Fitting a helical minibinder to a DUF4296 domain-containing protein

A surface that mixes aromatic and aliphatic side chains with charged ones poses a double problem: a binder has to cover the nonpolar groups without stranding the polar ones away from water. The largely helical site considered here, on a DUF4296 domain-containing protein from Ignavibacteria, is such a surface. All structures and binding effects described here come from computation, not experiment.

The target sequence is: MKPVKKDSKIILCSLILLFFSLSCNKNKLSEDVAVKVYVEKIVVEEKYATQPDSIVFYKSKIFSKYNTSEEALKLFMYDLGFKSEFWNNFFKKADEYLIQLKKDRVID

The starting minibinder, of 91 residues, is: NDEDEDEDEEEKLKKKGLGGLIRLEKRRFLEGLIVSLVAEMMKIKDKAKKDKKAKKYYKKLKKVLKKAIKALENVGKIPDDLKKKIKEVLQ

Modelled complex:
Amino acid sequence: MKPVKKDSKIILCSLILLFFSLSCNKNKLSEDVAVKVYVEKIVVEEKYATQPDSIVFYKSKIFSKYNTSEEALKLFMYDLGFKSEFWNNFFKKADEYLIQLKKDRVID
Amino acid sequence: NDEDEDEDEEEKLKKKGLGGLIRLEKRRFLEGLIVSLVAEMMKIKDKAKKDKKAKKYYKKLKKVLKKAIKALENVGKIPDDLKKKIKEVLQ
């Protein structure tokens, strides 16, 4: 067995497989879920602005809670960018949800 | 008045910039969109001179870009660095 040559090719193949694994087929976000995920992400970023490990941790909890991913949210926002007639409605819903979170004392 | 004495929760949230937080994020969304549109337009600019499909796509990006610029002006001033990037694709 000559593992030295195999190590180089195995590492390259593993990196390629890792990239393919990270390219998950996530369910397309509905607007209502995307609004909630977007707002909760912003709140975490604001609350933990000086604590980057906390931001990473709580963002992952948000994505798990909604059975989604940062990639799915990015794709939703990217698609939204081409739908200029929906920009105002999206951010209006976001503002209403943030108000609701504060009224319900979910956030300070 | 520096103290929150008799304001209801909804009015206090508005004064604390609750709409200001989402307004800031809308501004960031539009700025990021403009940066992305400019980058994509620059990437395909030469192809758009020679290929009819690329030219049609370039024009579509340009229309979205113009709408994004107008929307950004409604929520804030456009940063000078971003204006320079816009000029590279709009003249």

The binder's second helix lies along target residues that include I42, W87, F91 and L98, while its third helix meets target F82 and W87. Each round edits the best design so far, called the reference, and is judged against it.

Round 1 makes the edit F29M in the second helix, where the phenylalanine rests against target M77, L80, W87 and F91. The modelled interface deteriorates sharply. The variant cannot be placed reliably on the target, which suggests that a flexible methionine is a poor substitute for a broad, rigid ring among these aromatic neighbours.

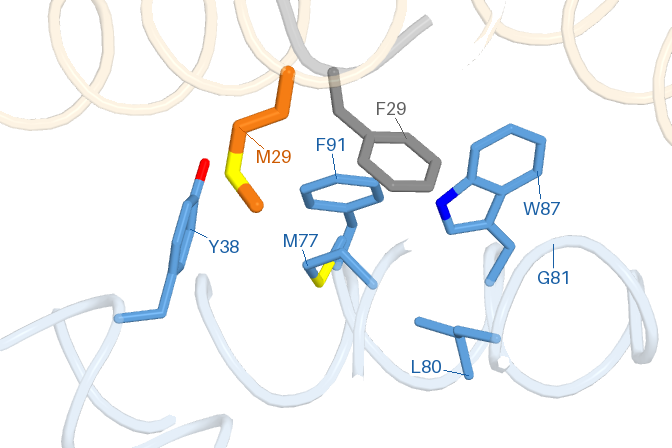
F29M near target M77, L80, W87 and F91, with the old side chain in gray, the new one in orange and target residues in blue. Dashes in these pictures mark polar contacts in a single prediction; some don't hold up in repeat predictions, and the text doesn't count them.

Round 2 tries E25G, one turn earlier, removing a glutamate that lies against target I42. The modelled interface improves, and the edit is carried forward. The glycine backbone forms a hydrogen bond with target Y38, binder L21 gains target V43, and binder L18 leaves target L98. Removing a charged side chain from beside a nonpolar one probably lets the helix settle closer.

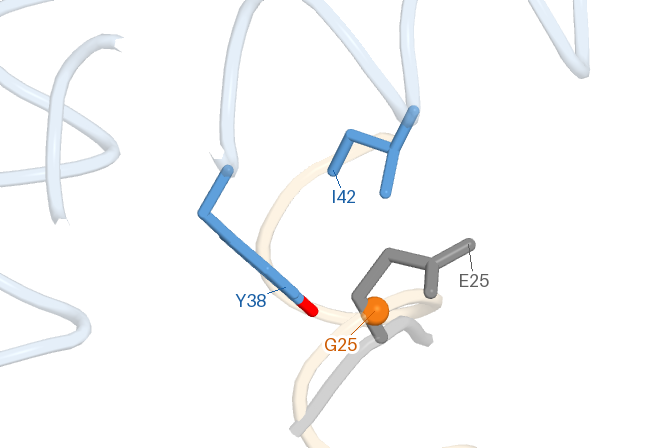
E25G beside target Y38 and I42.

Round 3 combines I22L+L24V+K26R+L33Y along the second helix. Binder I22 contacts target F91, A94, D95 and L98; L24 grazes target E46; K26 hydrogen-bonds to target N88 and leans on F91; and L33 meets target G81 and W87. The set is predicted to weaken binding greatly. The binder shifts, and although R26 forms a salt bridge with target D95 and Y33 bonds to the backbone of target Y78, the N88 bond disappears and L22 misses target F91 and A94. The new polar contacts apparently do not repay these losses.

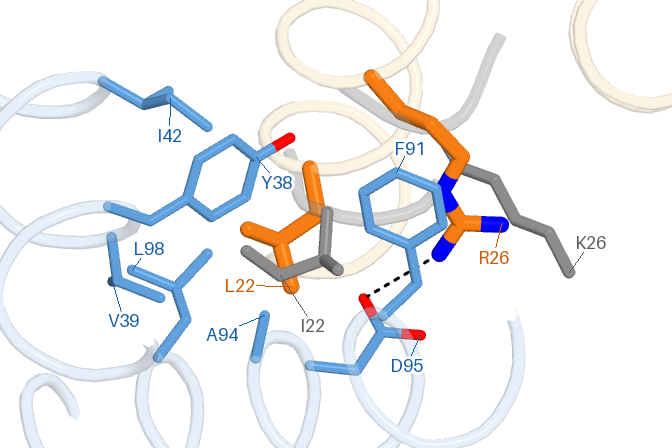
I22L+K26R with target F91, A94, D95 and L98.

Round 4 introduces L21K+L24R+K26R+L33E. Binder L21 sits among target I42, V43, E46 and L98, while the other positions touch target E46, N88 and F91, and G81 and W87, respectively. The modelled interaction gets much weaker, with no dependable arrangement of the chains. Replacing three leucines with charges plausibly makes this face costly to bury.

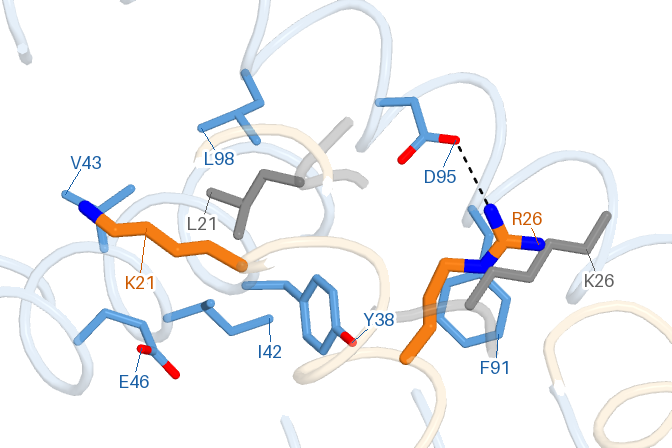
L21K+K26R with target I42, V43, E46, F91 and L98.

Round 5 tests L18R, early in the second helix, where leucine touches target K102. Predicted binding is essentially unchanged, and the reference stays. The arginine lies against target L98 and hydrogen-bonds to the backbone of D108, seemingly an even exchange at the edge of the site.

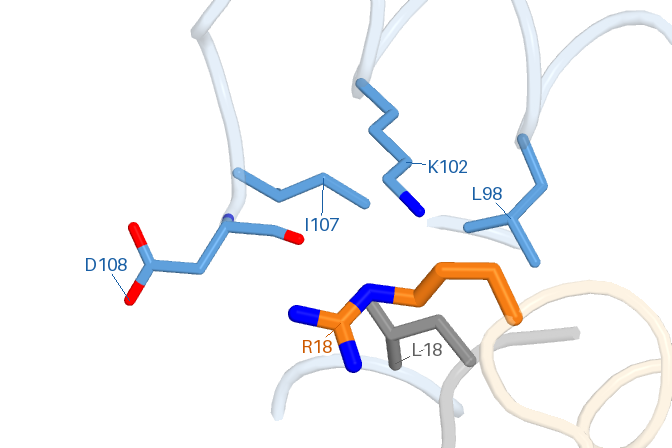
L18R near target L98, K102, I107 and D108.

Round 6 applies K14Y+L21Y+I22V+K26Q. Binder K14, in the first helix, only brushes target E46; L21 and I22 share target L98, and K26 bonds to target N88. The modelled interface deteriorates markedly. Y21 misses target I42, V22 keeps only target D95, and Q26 lacks the hydrogen bond. Binder R28 gains a salt bridge to target E45, but K67 and A68 leave target W87, so lost nonpolar packing is a likely cause.

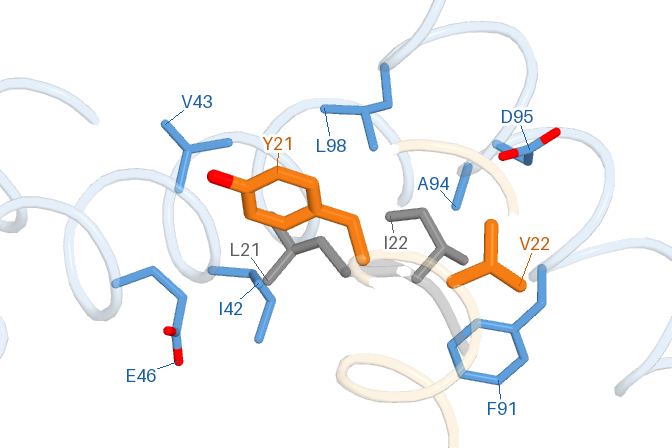
L21Y+I22V among target I42, V43, E46, F91, D95 and L98.

Round 7 brings together L21F+L24M+L30I+Y57M. Binder L21 occupies the patch around target I42 and L30 contacts target W87, whereas L24 and Y57 merely skim target E46 and Y78. A large weakening of binding is predicted. No trustworthy placement emerges, so the contacts cannot show which edit is responsible.

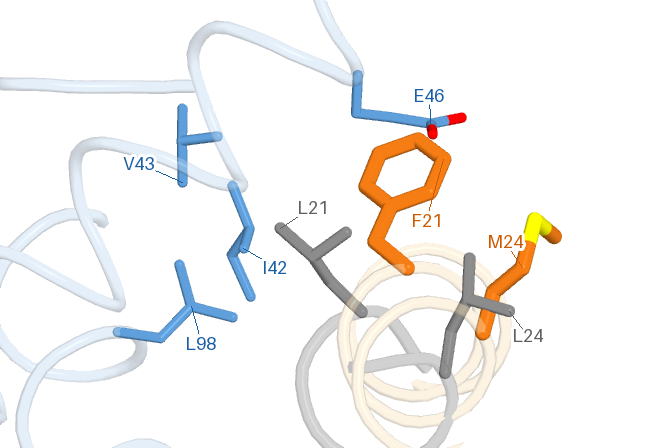
L21F+L24M, overlaid on the reference pose, with target I42, V43, E46 and L98.

Round 8 makes the edit I78V in a binder loop that has no persistent contact with the target. The modelled interaction stays about the same, and the edit is not kept. Valine makes no lasting contact either, which probably explains why the missing carbon matters so little.

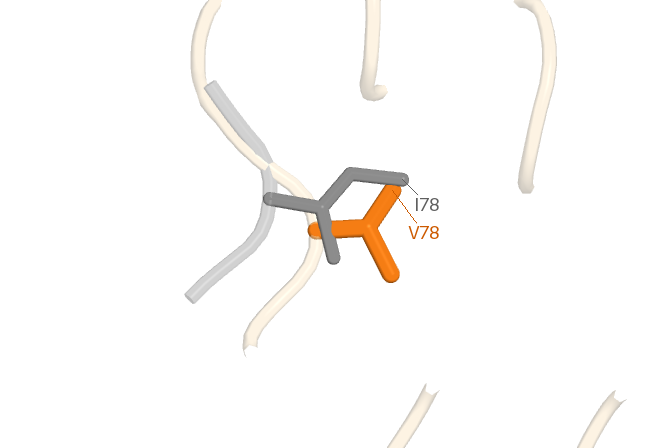
I78V in the binder, with no target residue near enough to draw.

Round 9 tries I22Q+L24Y+L30I+K67I. Binder I22 lies on the stretch from target F91 to L98, L24 is at the fringe by target E46, and L30 and K67 both touch target W87, with K67 also reaching S84. The modelled interaction gets far weaker, and the binder's position becomes uncertain. A polar amide in place of the well-packed I22 may contribute, though that edit is not isolated.

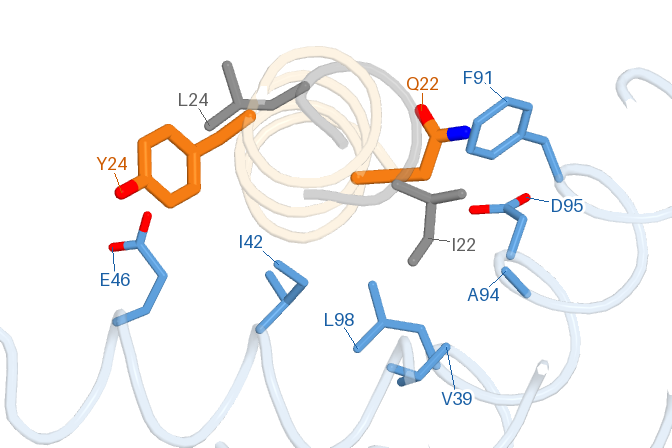
I22Q+L24Y with target E46, F91, A94, D95 and L98.

Round 10 places A68M in the third helix, where the alanine's methyl group meets target W87. This edit is predicted to weaken binding severely, leaving no well-defined complex. The simplest reading is that the helix passes too close to the indole ring to accommodate a long side chain.

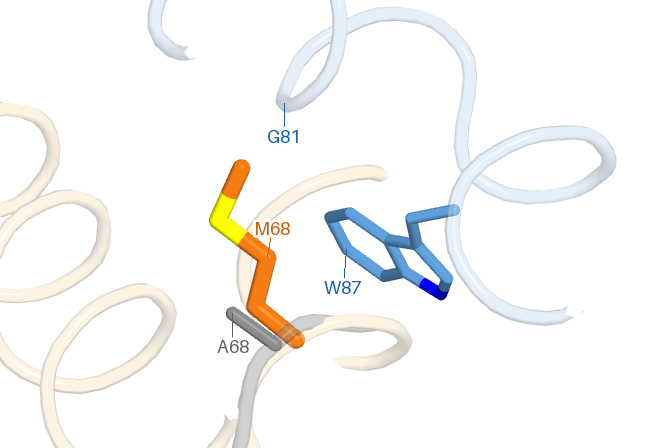
A68M beside target G81 and W87.

Round 11 combines L24V+F29L+L61Y+K67E. Binder L24 grazes target E46, F29 nestles among target M77, L80, G81, W87 and F91, L61 touches target F82, and K67 lies along target S84 and W87. The modelled interface deteriorates greatly, and no reliable pose remains. Loss of the ring at binder position 29 would agree with round 1, although the charge reversal or the other edits could also matter.

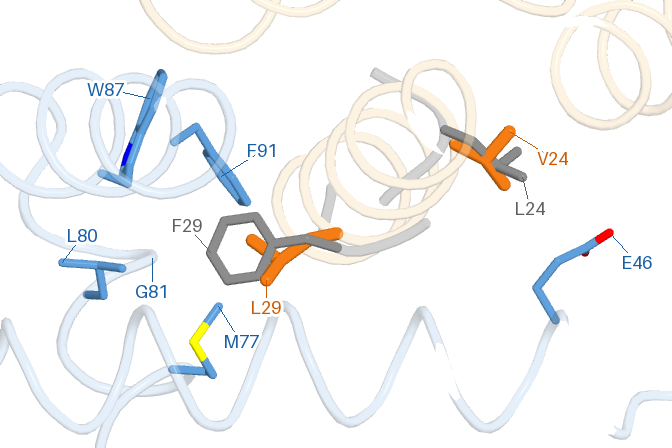
F29L+L24V with target E46, M77, L80, W87 and F91.

Round 12 introduces L24F+K26W+F29M+A71V. Beforehand, L24 is at the margin by target E46, K26 bonds to target N88, and both F29 and the third-helix A71 contact target W87. The modelled interaction gets much weaker. The binder adopts a different pose, with W26 taking the target residues that F29 had covered, M29 moving to target K74, M77 and Y78, and V71 to target G81. That patch seems to attract an aromatic ring, but supplying one from another position does not rescue this variant.

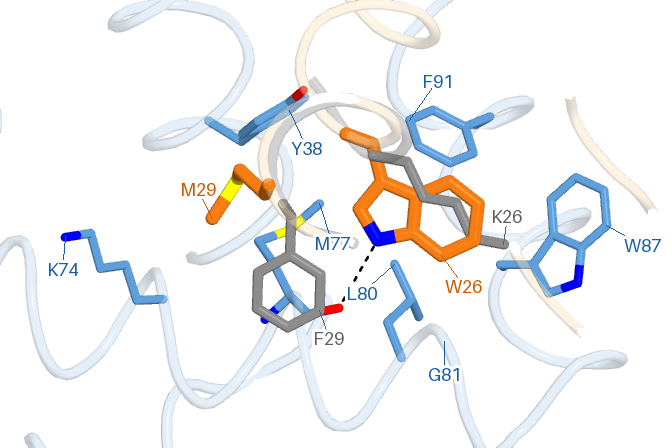
K26W+F29M, with the reference binder overlaid on the new pose, near target Y38, K74, M77, W87 and F91.

Round 13 applies I22F+K26A+V64L+K67H. Binder I22 and K26 share target F91, while on the third helix V64 touches target F82 and K67 touches target S84 and W87. Binding is predicted to weaken substantially. With no credible placement, crowding at binder position 22 and loss of the lysine's bond to target N88 remain conjectures.

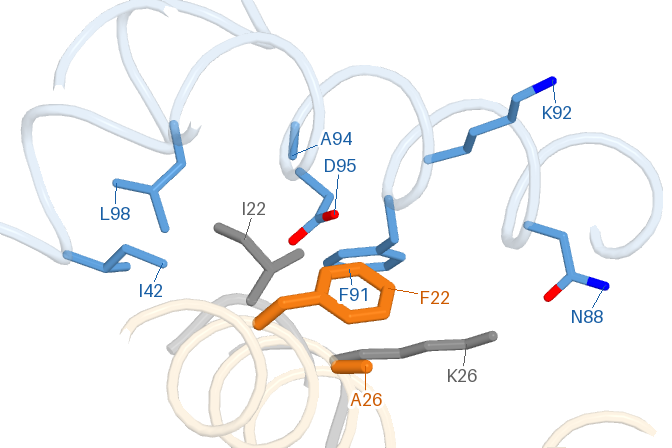
I22F+K26A, overlaid on the reference pose, with target N88, F91, A94, D95 and L98.

Round 14 tests L21F alone, replacing the leucine that spans target I42, V43, E46 and L98. The modelled interface deteriorates. The ring keeps only target I42 and E46, and despite new contacts, including a salt bridge from binder R28 to target E45, binder K67 and A68 lose target W87. The bulkier side chain may tilt the binder enough to loosen the other end of the interface.

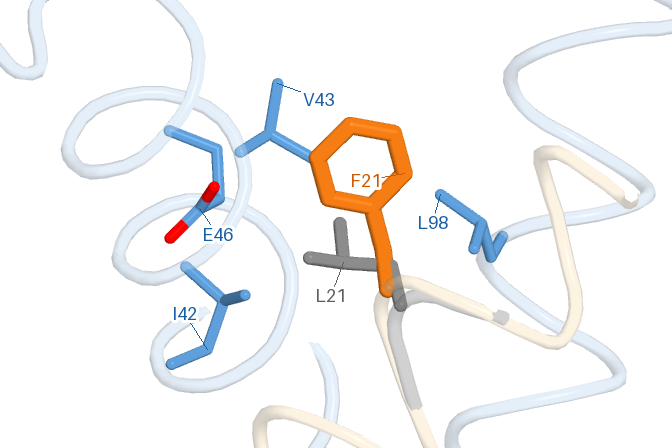
L21F among target I42, V43, E46 and L98.

Round 15 tries L21F+L30Y+L61Q+K67L, changing that same leucine along with L30 and K67, which flank target W87, and L61, which rests on target F82. The modelled interaction gets far weaker. Y30 and L67 still reach target W87, but F21 misses target V43, Q61 scarcely reaches target F82, and binder I22 loses target F91. Several small losses of packing probably add up.

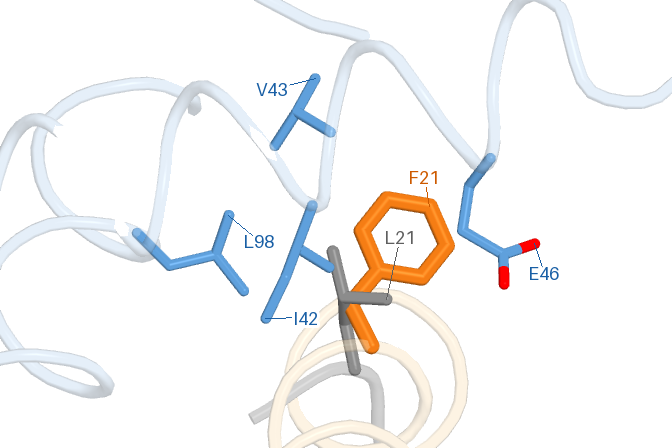
L21F with target I42, V43, E46 and L98.

Round 16 combines E31I+M42L+V64I+K84E. Binder V64 touches target F82, while binder E31 and M42 in the second helix and K84 in the fourth have no lasting target contact. The set is predicted to strengthen binding, and all four edits enter the reference. I64 now bridges target F82 and W87, and binder L18 regains target L98. Isoleucine's extra carbon is a plausible cause, but the other edits, still without steady contacts, could act through the binder's fold.

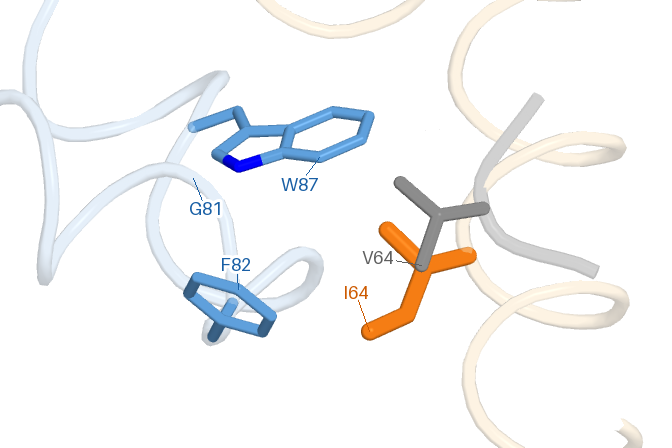
V64I beside target G81, F82 and W87.

Round 17 makes the edit S36V at a second-helix serine with no regular partner on the target. The modelled interaction gets weaker. The valine just brushes target Y78, binder K14 gains a salt bridge to target E46, and binder L37 reaches target F82. These gains do not explain the result.

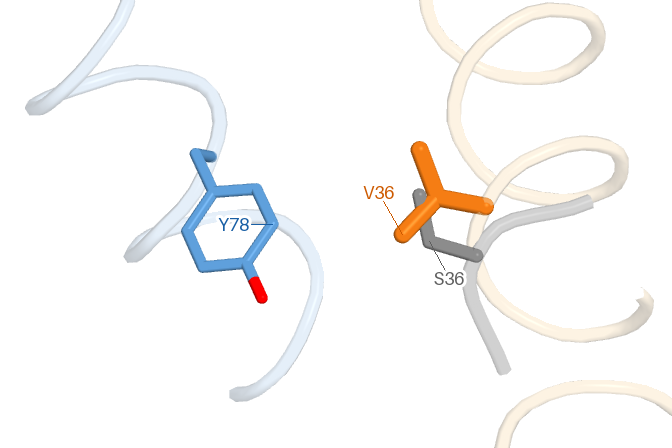
S36V near target Y78.

Round 18 tests L33F, where leucine lies against target G81 and W87. The edit is predicted to weaken binding. The ring contacts target Y78, G81 and F82 but leaves W87, as does binder I64, and the hydrogen bonds from binder K26 to target N88 and from binder K67 to target S84 disappear. The larger residue appears to win new contacts by disturbing the fit around the tryptophan.

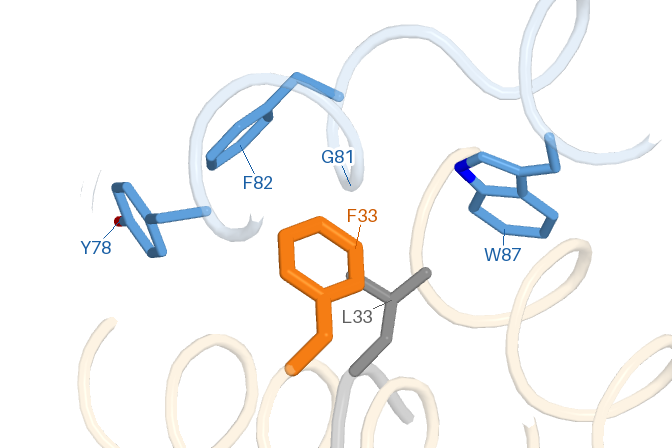
L33F among target Y78, G81, F82 and W87.

Round 19 applies K14R+L21F+I22L+L33F. Binder K14 skims target E46, L21 and I22 cover the region around target I42, F91 and L98, and L33 meets target G81 and W87. The modelled interface deteriorates sharply. In a shifted pose, F33 touches target Y78 and W87, the other edited residues have no steady contact, and the hydrogen bonds to target Y38 and N88 are lost. L21F and L33F are each unfavorable alone, so their effects may compound.

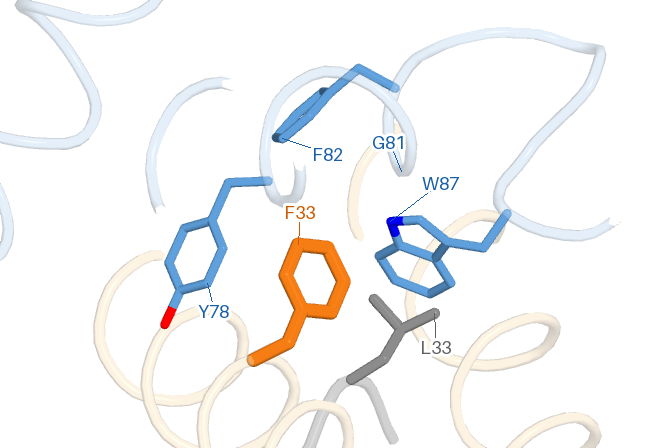
L33F with target Y78, G81, F82 and W87.

The best design overall is the reference from round 16, carrying E25G+E31I+M42L+V64I+K84E. Its interface is modelled with confidence, and it is predicted to bind much more strongly than the start.

Its sequence is: NDEDEDEDEEEKLKKKGLGGLIRLGKRRFLIGLIVSLVAEMLKIKDKAKKDKKAKKYYKKLKKILKKAIKALENVGKIPDDLKEKIKEVLQ

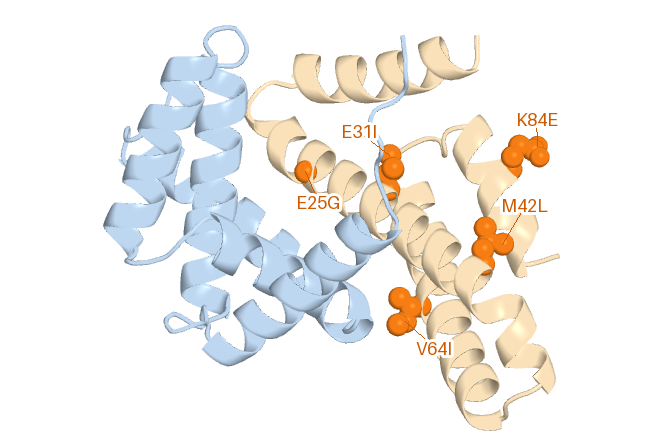
The whole final complex, with the target in pale blue, the binder in pale orange and side chains that differ from the start as orange spheres.

The predictions favor a closely fitted nonpolar face. On the binder's second helix, this means phenylalanine at 29 against target M77, L80, G81, W87 and F91, and branched aliphatic residues at 21 and 22 to cover target I42, V43, F91 and L98. Glycine is preferred to glutamate at 25, where the backbone bonds to target Y38. Target W87 is best surrounded by binder L30, L33, I64 and K67 and the small A68 and A71, with L61 and I64 covering target F82. The binder lysines at 26 and 67 lay their side chains on aromatic rings while hydrogen-bonding to target N88 and S84. Several of these preferences, including those at 22, 26, 64 and 67, rest only on combined edits.

The predictions tolerate arginine at binder position 18, but disfavor methionine at 29 or 68, aromatic rings at 21 or 33, valine at 36, and multiple charges in place of the interface leucines. In these models, an added salt bridge does not make up for disturbed packing around target W87 and F91.